An antibody Fv against a four-helix bundle protein from Croceivirga radicis

The target was a four-helix bundle protein from Croceivirga radicis, possibly one domain of a longer chain. The binding site lay across the sides of its helices and took in an adjoining loop.

Target sequence: MSSQAYSNLPVYQKSLALKDLSAAVAHYFAKDYSNYKLSRTASLRDVIANSLITDTSLIIASIENASNATCSASRARNASQINIIIRNLLSYCNGLEKDGVKEREYLNLLRFELKAFRKSFKVWRKSILK

Starting Fv: VH: QVQLQQSDAELVKPGASVKISCKASGYNINRSRLHWVKQKPEQGLEWIGYIYPLLGIKKYNEKFKGKATLTADKSSSTAYMQLNSLTSEDSAVYFCKMSSNQYWGQGTTLTVSS VL: DIVMTQSQKFMSTSLGNRVSVTCKASQNIYTQVAWFQQKPGQSPKTLIYSASNRYSGVPDRFTGSGSGTDFTLTINNVQSEDLAEYFCQQGSMIPLTFGGGTKLEIK

The predicted pose of the binder on its target:
Amino acid sequence: MSSQAYSNLPVYQKSLALKDLSAAVAHYFAKDYSNYKLSRTASLRDVIANSLITDTSLIIASIENASNATCSASRARNASQINIIIRNLLSYCNGLEKDGVKEREYLNLLRFELKAFRKSFKVWRKSILK
Amino acid sequence: QVQLQQSDAELVKPGASVKISCKASGYNINRSRLHWVKQKPEQGLEWIGYIYPLLGIKKYNEKFKGKATLTADKSSSTAYMQLNSLTSEDSAVYFCKMSSNQYWGQGTTLTVSS
Amino acid sequence: DIVMTQSQKFMSTSLGNRVSVTCKASQNIYTQVAWFQQKPGQSPKTLIYSASNRYSGVPDRFTGSGSGTDFTLTINNVQSEDLAEYFCQQGSMIPLTFGGGTKLEIK
Repeated sequence: MSSQAYSNLPVYQKSLALKDLSAAVAHYFAKDYSNYKLSRTASLRDVIANSLITDTSLIIASIENASNATCSASRARNASQINIIIRNLLSYCNGLEKDGVKEREYLNLLRFELKAFRKSFKVWRKSILK
Repeated sequence: QVQLQQSDAELVKPGASVKISCKASGYNINRSRLHWVKQKPEQGLEWIGYIYPLLGIKKYNEKFKGKATLTADKSSSTAYMQLNSLTSEDSAVYFCKMSSNQYWGQGTTLTVSS
Repeated sequence: DIVMTQSQKFMSTSLGNRVSVTCKASQNIYTQVAWFQQKPGQSPKTLIYSASNRYSGVPDRFTGSGSGTDFTLTINNVQSEDLAEYFCQQGSMIPLTFGGGTKLEIK
């Protein structure tokens, strides 16, 4: 079993693209508050920016963990975590829009990439939970 | 296989500007962060900034704001970095690299000399 | 800014030995660490991303480990071609920052 086999999976490639885009969008809106939780003085945009970065990183880690897992319970737990994060990312897009973000094309691309990721995730989830 | 080909070495005078190119082949740079990194001889690496070409999002290290300007031509998969008001402190090797951290350009040596 | 500290500036070893290059982040960066090798006169080569994942073509003798603030690049069975400088880099927060480097010498 290769710990690197997951790197060719469509879901993994889409997660890398989603992380890249999320980081670019987060860095655009934030005042660079991405330090410790306890040290944040946070607007809504700063909180969402930090969450975009940490949540997309957690997706990647969850795919790696599930791909290396030897038991179905661990695979299911990581898949459930990814599903929760997908909902959170949609909520962050909605939150930015409600907060008056004018850059609709940024949010549209983020939603598009998230939809593409979710499609790949559903296929992959079936393959690891059987 | 992605290759990042940078423009040739430059020898320029103080006060001038230079524009360094980084052309990708085998990969479309539009949906990825493309980074620029500075290295002076016998020194470490400094991150200058990145561009996300599809959205035109740019992020700079504060140290290089006003010094560096990042652009990209989406149709040719080419990124550019312009350095302004050059001084001897700008003499260095400059690298481009993709955010996936596998692909680095070969480096462009800039020498600023009177 | 997140400071990345490589406390050993120089390390010396013999062929076949195991060496560990350490890197400490000034705050939690989870697993957002990459390791680079730079041989004299060359551009950097990425060895490890996400703290422990090797890029294709990187020999198995290179392994990365750690999470949070403490990270290690381990080189098993050191070869003569491993004469290089090794840098860590955090990818968590802007500005992205590099460790100061560790030069590996082979006796």

Nothing here was measured: the structures were predicted, and every outcome rests on a computed assessment of the interface. Residues are numbered sequentially along each chain, rather than by an antibody scheme. Binder residues are marked heavy-chain or light-chain, and each variant was compared with the reference, meaning the best design up to that point.

In the starting model, heavy-chain CDR-H1 faced the target's acidic Asp20 and Glu113. CDR-H2 covered a largely hydrophobic patch formed by target Leu21, Ala24, Val25, Tyr28, Tyr106 and Leu109, with His27 at its edge. The light chain made hydrogen bonds to target Tyr6, Ser57 and Glu64 and also reached the loop at Ser34.

The light-chain Q27L variant was built from the starting design and was predicted to bind neither more strongly nor more weakly. In CDR-L1, the glutamine had only grazed target Asn35, and the leucine only grazed Tyr36. Small gains elsewhere, from light-chain Asn53 to target Glu64 and from the light-chain Ser92 backbone to target Tyr33, brought no net benefit. This rim position probably buried too little surface to reward a hydrophobic side chain, and the swap was not kept.

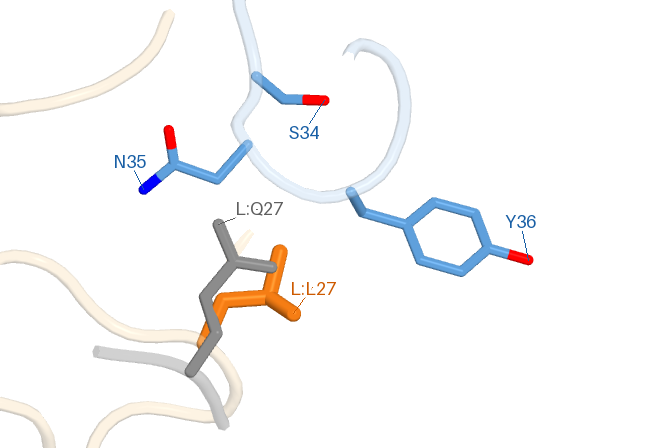
Light-chain Q27L near target Ser34, Asn35 and Tyr36, with the old side chain gray, the new one orange and target residues blue. The close-ups each come from a single predicted structure, whose polar contacts are dashed; only those that persist from model to model count as bonds in the text.

Set against the reference, the variant combining heavy-chain Y50R and S99K was a far weaker predicted binder. Heavy-chain Tyr50, in CDR-H2, had rested against target Ala24 and His27 and hydrogen-bonded to the histidine, while heavy-chain Ser99, in CDR-H3, lay just within reach of target Asp20. The variant could not be placed reliably on the target. Trading a packed ring for a flexible cation may have been costly, as may crowding a lysine into a serine's space, but the two effects could not be separated. Both swaps were dropped.

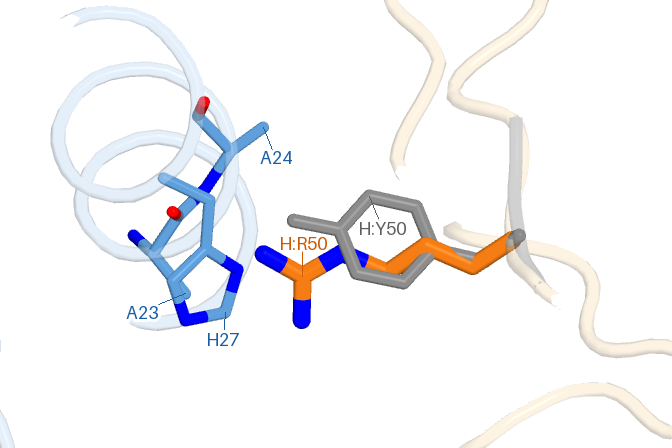
Heavy-chain Y50R laid onto the reference pose, with target Ala23, Ala24 and His27.

Applied to the reference, heavy-chain R31D strongly disfavored binding in the prediction. The arginine, in CDR-H1, had formed a salt bridge with target Glu113, and with aspartate there no dependable pose emerged. The likely reason was electrostatic, since the swap removed an ion pair and brought negative charge toward an acidic surface. The arginine stayed.

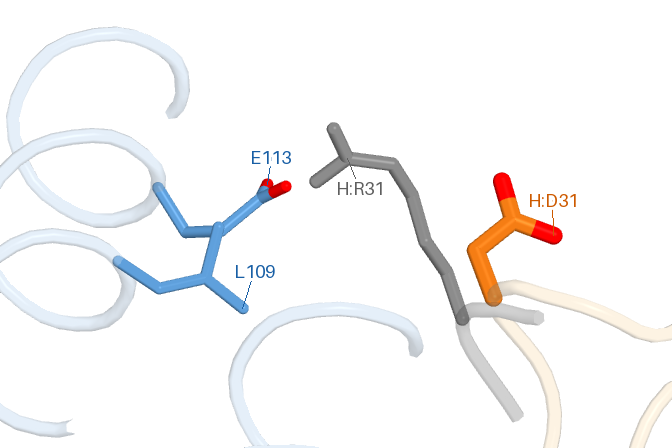
Heavy-chain R31D laid onto the reference pose, with target Leu109 and Glu113.

Benchmarked against the reference, the light-chain S50Q variant ranked about equally for predicted binding. The serine, in CDR-L2, had scarcely met target Glu64, whereas the longer glutamine reached target Ser57, lying against it and forming a hydrogen bond. Meanwhile, heavy-chain Lys59 lost its bond to the backbone of target His27. Gain and loss may have cancelled, and the reference was unchanged.

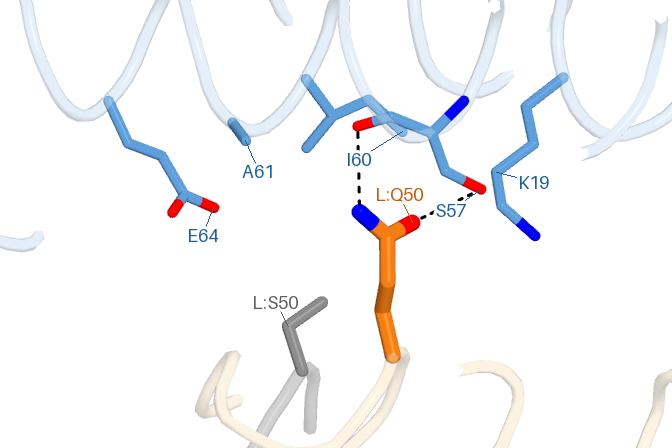
Light-chain S50Q with target Lys19, Ser57, Ile60, Ala61 and Glu64.

The next variant carried heavy-chain L55M and K59Y and was predicted to be much the weaker binder. Both positions were in CDR-H2. Leu55 had nestled against target Tyr106 and Leu109, and Lys59 had lain along target His27 and bonded to its backbone. With no trustworthy pose, the new contacts could not be read. Methionine is more flexible than leucine, and tyrosine lacks lysine's charge and pliability, so either might have spoiled the fit. Neither was kept.

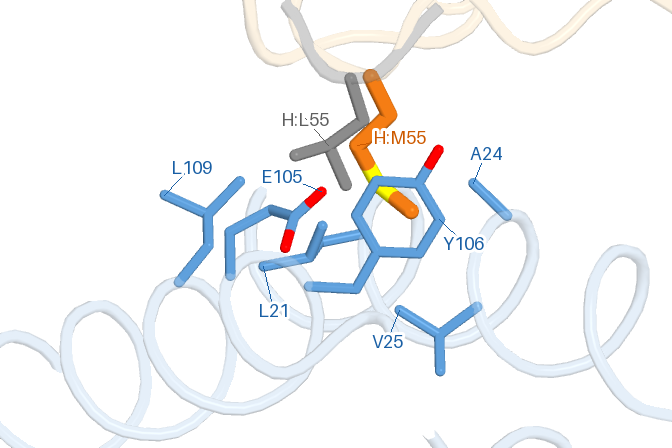
Heavy-chain L55M with target Leu21, Ala24, Val25, Glu105, Tyr106 and Leu109.

The heavy-chain I57Y variant, set against the reference, was a far poorer binder in the model. The isoleucine, also in CDR-H2, had sat among target Ala24, Val25, Tyr28 and Tyr106, and the tyrosine version found no convincing placement. I would infer that this recess suited a compact aliphatic group and had no room for a phenol ring. The isoleucine was retained.

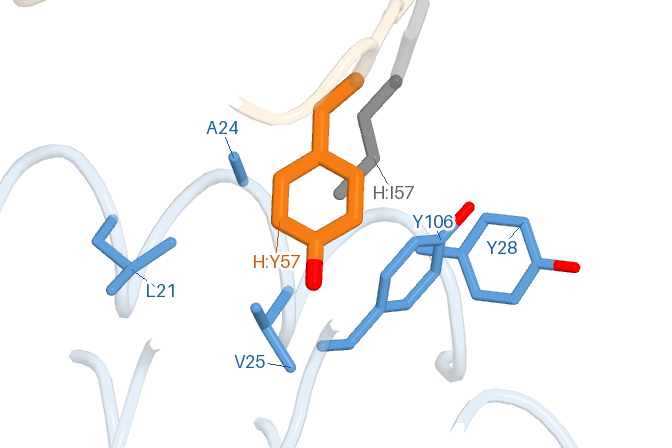
Heavy-chain I57Y laid onto the reference pose, with target Leu21, Ala24, Val25, Tyr28 and Tyr106.

Made on its own, heavy-chain K59H sharply disfavored predicted binding. The histidine still touched target His27 and added contact with Tyr28, and the hydrogen bond moved from the backbone of His27 to that of Tyr28. Heavy-chain Arg33 also lost its packing against target Asp20. These modest changes did not explain so large a drop. Lysine's charge or flexibility may have mattered, which would also fit the earlier variant with tyrosine here. The swap was discarded.

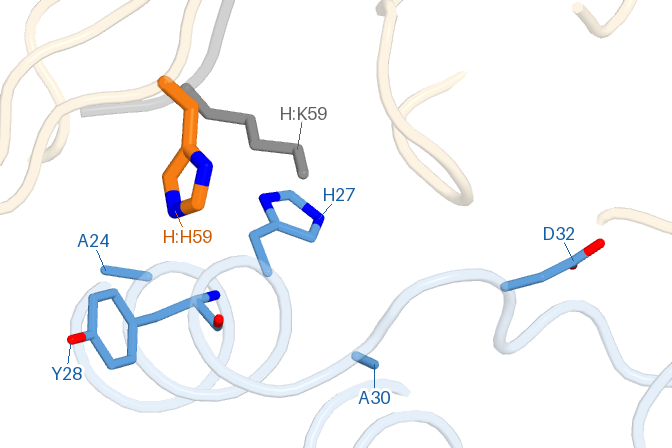
Heavy-chain K59H with target Ala24, His27, Tyr28, Ala30 and Asp32.

Compared with the reference, the light-chain G91E variant ranked higher for predicted binding. Neither the glycine nor the glutamate made steady contact with the target from this CDR-L3 position, and the only gain was distant, where heavy-chain Tyr52 settled against target Asp20. The effect was presumably indirect, perhaps through a less flexible loop, but the contacts did not establish a cause. This variant became the reference.

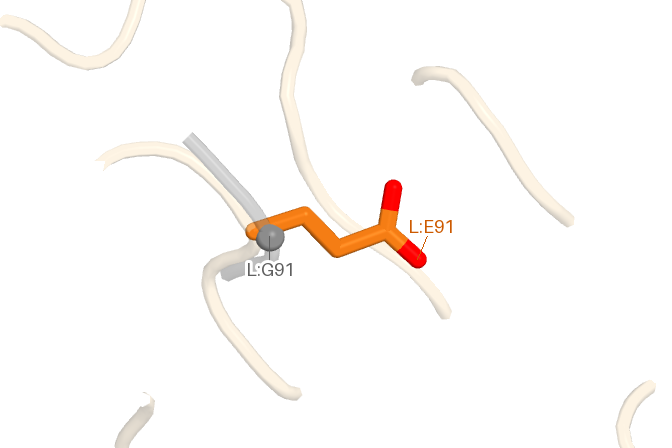
Light-chain G91E, with no target residue close enough to be drawn.

The light-chain Q32E variant was built from that new reference and was expected to bind far more weakly. The glutamine, in CDR-L1, had hydrogen-bonded to target Ser57, and the glutamate left the complex without a reliable pose. The two side chains have nearly the same shape, but glutamate is charged and cannot normally donate a hydrogen bond. Burying that charge without a positive partner was a plausible penalty, and the glutamine stayed.

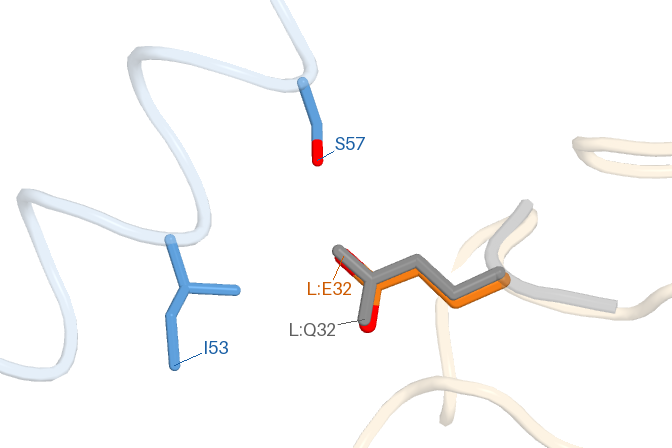
Light-chain Q32E laid onto the reference pose, with target Ile53 and Ser57.

Set against the reference, the variant with heavy-chain I57V and S99K was a weaker predicted binder. The valine kept contact with target Ala24 and Tyr28 but no longer reached Val25 or Tyr106, and heavy-chain Tyr50 lost contact with target Ala24. The lysine made no steady contact, despite the serine having been near target Asp20. Valine may have underfilled the recess that tyrosine seemed to overfill, although the lysine could have shared the blame. Both swaps were dropped.

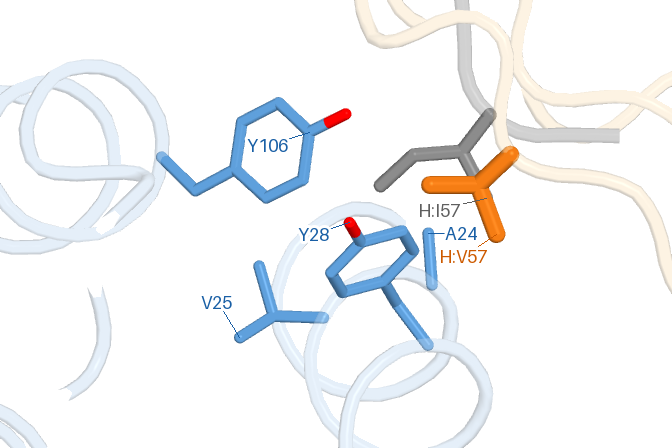
Heavy-chain I57V with target Ala24, Val25, Tyr28 and Tyr106.

Applied together, heavy-chain R31Y and R33L disfavored binding in the model. In this reference, heavy-chain Arg31 only brushed target Ala17, Asp20 and Glu113, and the tyrosine did likewise. Heavy-chain Arg33, also in CDR-H1, had touched target Ala23 and formed a salt bridge with Asp20. The leucine lay against target Asp20 and Ala24 but could bond to the aspartate only through its backbone.

The pose shifted as well. Heavy-chain Ser100 gained contact with target Leu16, and light-chain Tyr30 and Gln32 with target Asn50, while heavy-chain Tyr50 pulled away from target Ala24 and heavy-chain Ile57 from target Val25 and Tyr28. Looser CDR-H2 packing and the loss of a polar side chain beside the aspartate may both have contributed. Neither swap was carried forward.

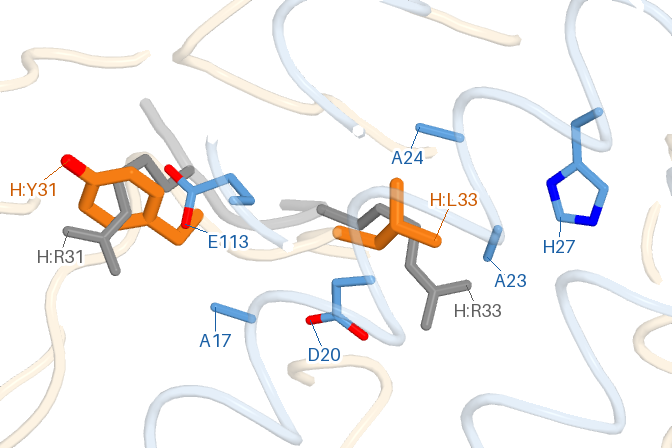
Heavy-chain R33L and R31Y with target Ala17, Asp20, Ala23, Ala24, His27 and Glu113.

Benchmarked against the reference, the heavy-chain L55I variant ranked lower for predicted binding. The isoleucine met the same target residues as the leucine, Tyr106 and Leu109, and light-chain Arg54 even gained a hydrogen bond to target Ser3. The contacts therefore did not account for the decline. Branching closer to the backbone may have suited the loop or the patch less well, and the leucine was kept.

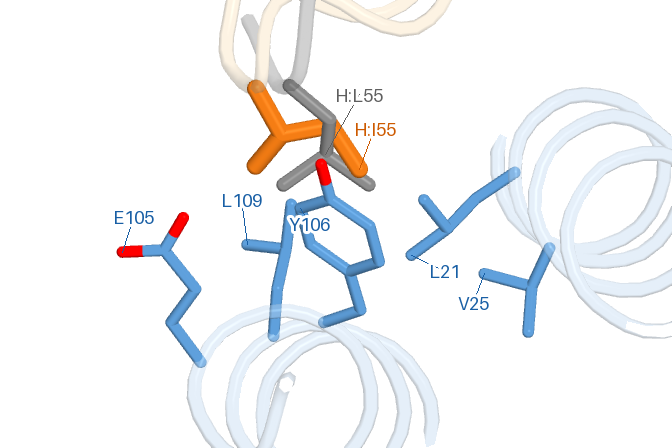
Heavy-chain L55I with target Leu21, Val25, Glu105, Tyr106 and Leu109.

The light-chain Y49H variant, built from the same reference, was predicted to be the stronger binder. The tyrosine, a framework residue just before CDR-L2, had both leaned on and hydrogen-bonded to target Tyr12. The histidine preserved the bond but rested against target Ile60 instead. Light-chain Ser52 gained a bond to target Glu64, and heavy-chain Arg33 added a backbone bond to target Asp20 and contact with Ala24. Against this, heavy-chain Tyr52 lost target Asp20 and heavy-chain Ile57 lost target Val25. The smaller ring may have let the Fv seat more comfortably, and this variant became the reference.

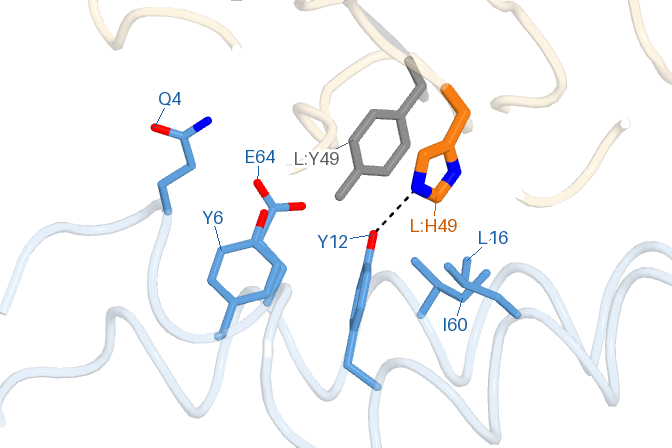
Light-chain Y49H with target Gln4, Tyr6, Tyr12, Leu16, Ile60 and Glu64.

Set against that reference, the variant pairing heavy-chain R33S with light-chain S92H was a stronger predicted binder. The arginine had made a salt bridge with target Asp20 and touched Ala23 and Ala24, but it also sat near the like charge of target Lys19. The serine shed that proximity and held Asp20 through both side chain and backbone, and heavy-chain Ser99 now bonded to the aspartate too. In CDR-L3, light-chain Ser92 had made only glancing contact with target His27 and Ile53. The histidine lay against target Tyr33, hydrogen-bonded to Asn50 and made backbone bonds with His27 and Tyr33.

CDR-H2 adjusted too. Heavy-chain Tyr50 moved its hydrogen bond from target His27 to the Ala24 backbone, heavy-chain Lys59 exchanged its bond to target His27 for contact with Tyr28, and heavy-chain Ile57 lost target Ala24. Relief of repulsion and the new light-chain contacts were both plausible causes of the gain, but neither swap was tested alone. Both were kept.

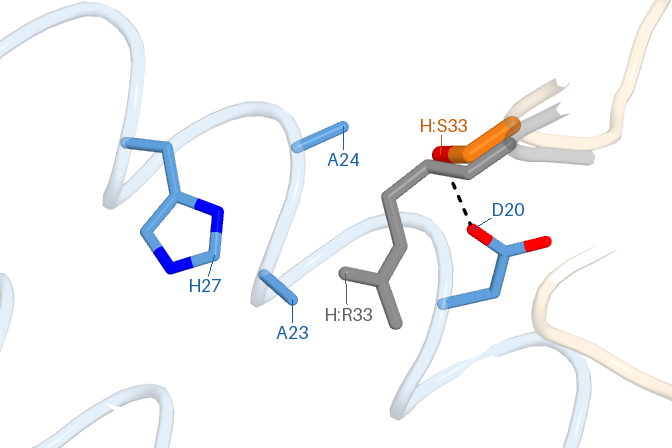
Heavy-chain R33S with target Asp20, Ala23, Ala24 and His27.

That variant was the best design of the run. It carried heavy-chain R33S and light-chain Y49H, G91E and S92H, had a confidently modelled interface, and ranked far above the start for predicted binding.

Final Fv: VH: QVQLQQSDAELVKPGASVKISCKASGYNINRSSLHWVKQKPEQGLEWIGYIYPLLGIKKYNEKFKGKATLTADKSSSTAYMQLNSLTSEDSAVYFCKMSSNQYWGQGTTLTVSS VL: DIVMTQSQKFMSTSLGNRVSVTCKASQNIYTQVAWFQQKPGQSPKTLIHSASNRYSGVPDRFTGSGSGTDFTLTINNVQSEDLAEYFCQQEHMIPLTFGGGTKLEIK

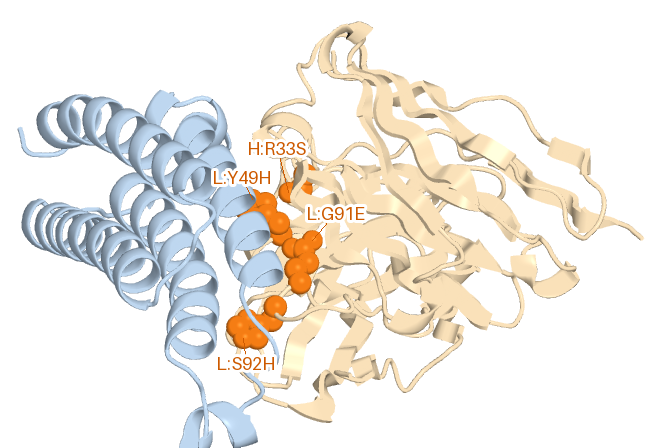
The final complex, with the target pale blue, the binder pale orange and the side chains that differ from the start shown as orange spheres.

Taken together, the predictions favored a closely fitted CDR-H2 over the target's hydrophobic patch, with heavy-chain Leu55 against target Tyr106 and Leu109 and heavy-chain Ile57 against target Tyr28 and Tyr106. Heavy-chain Tyr50, Tyr52 and Leu54 completed that surface, though none was varied alone, and heavy-chain Lys59 was preferred beside target His27. On the acidic side, the favored arrangement put heavy-chain Arg31 opposite target Glu113 and small hydrogen-bond donors, heavy-chain Ser33 and Ser99, around target Asp20, whose neighbor Lys19 may make a cation less welcome.

For the light chain, the predictions favored a neutral amide at 32 facing target Ser57, histidine at 49 between target Tyr12 and Ile60, and glutamate at 91 despite its lack of direct contact. Histidine at 92, reaching target Tyr33 and Asn50, was favored in combination with heavy-chain Ser33, while the swaps at light-chain 27 and 50 made little difference. The changes to avoid, on these predictions, were acids at heavy-chain 31 or light-chain 32, rings at heavy-chain 57 or 59, and even the modest change from leucine to isoleucine at heavy-chain 55.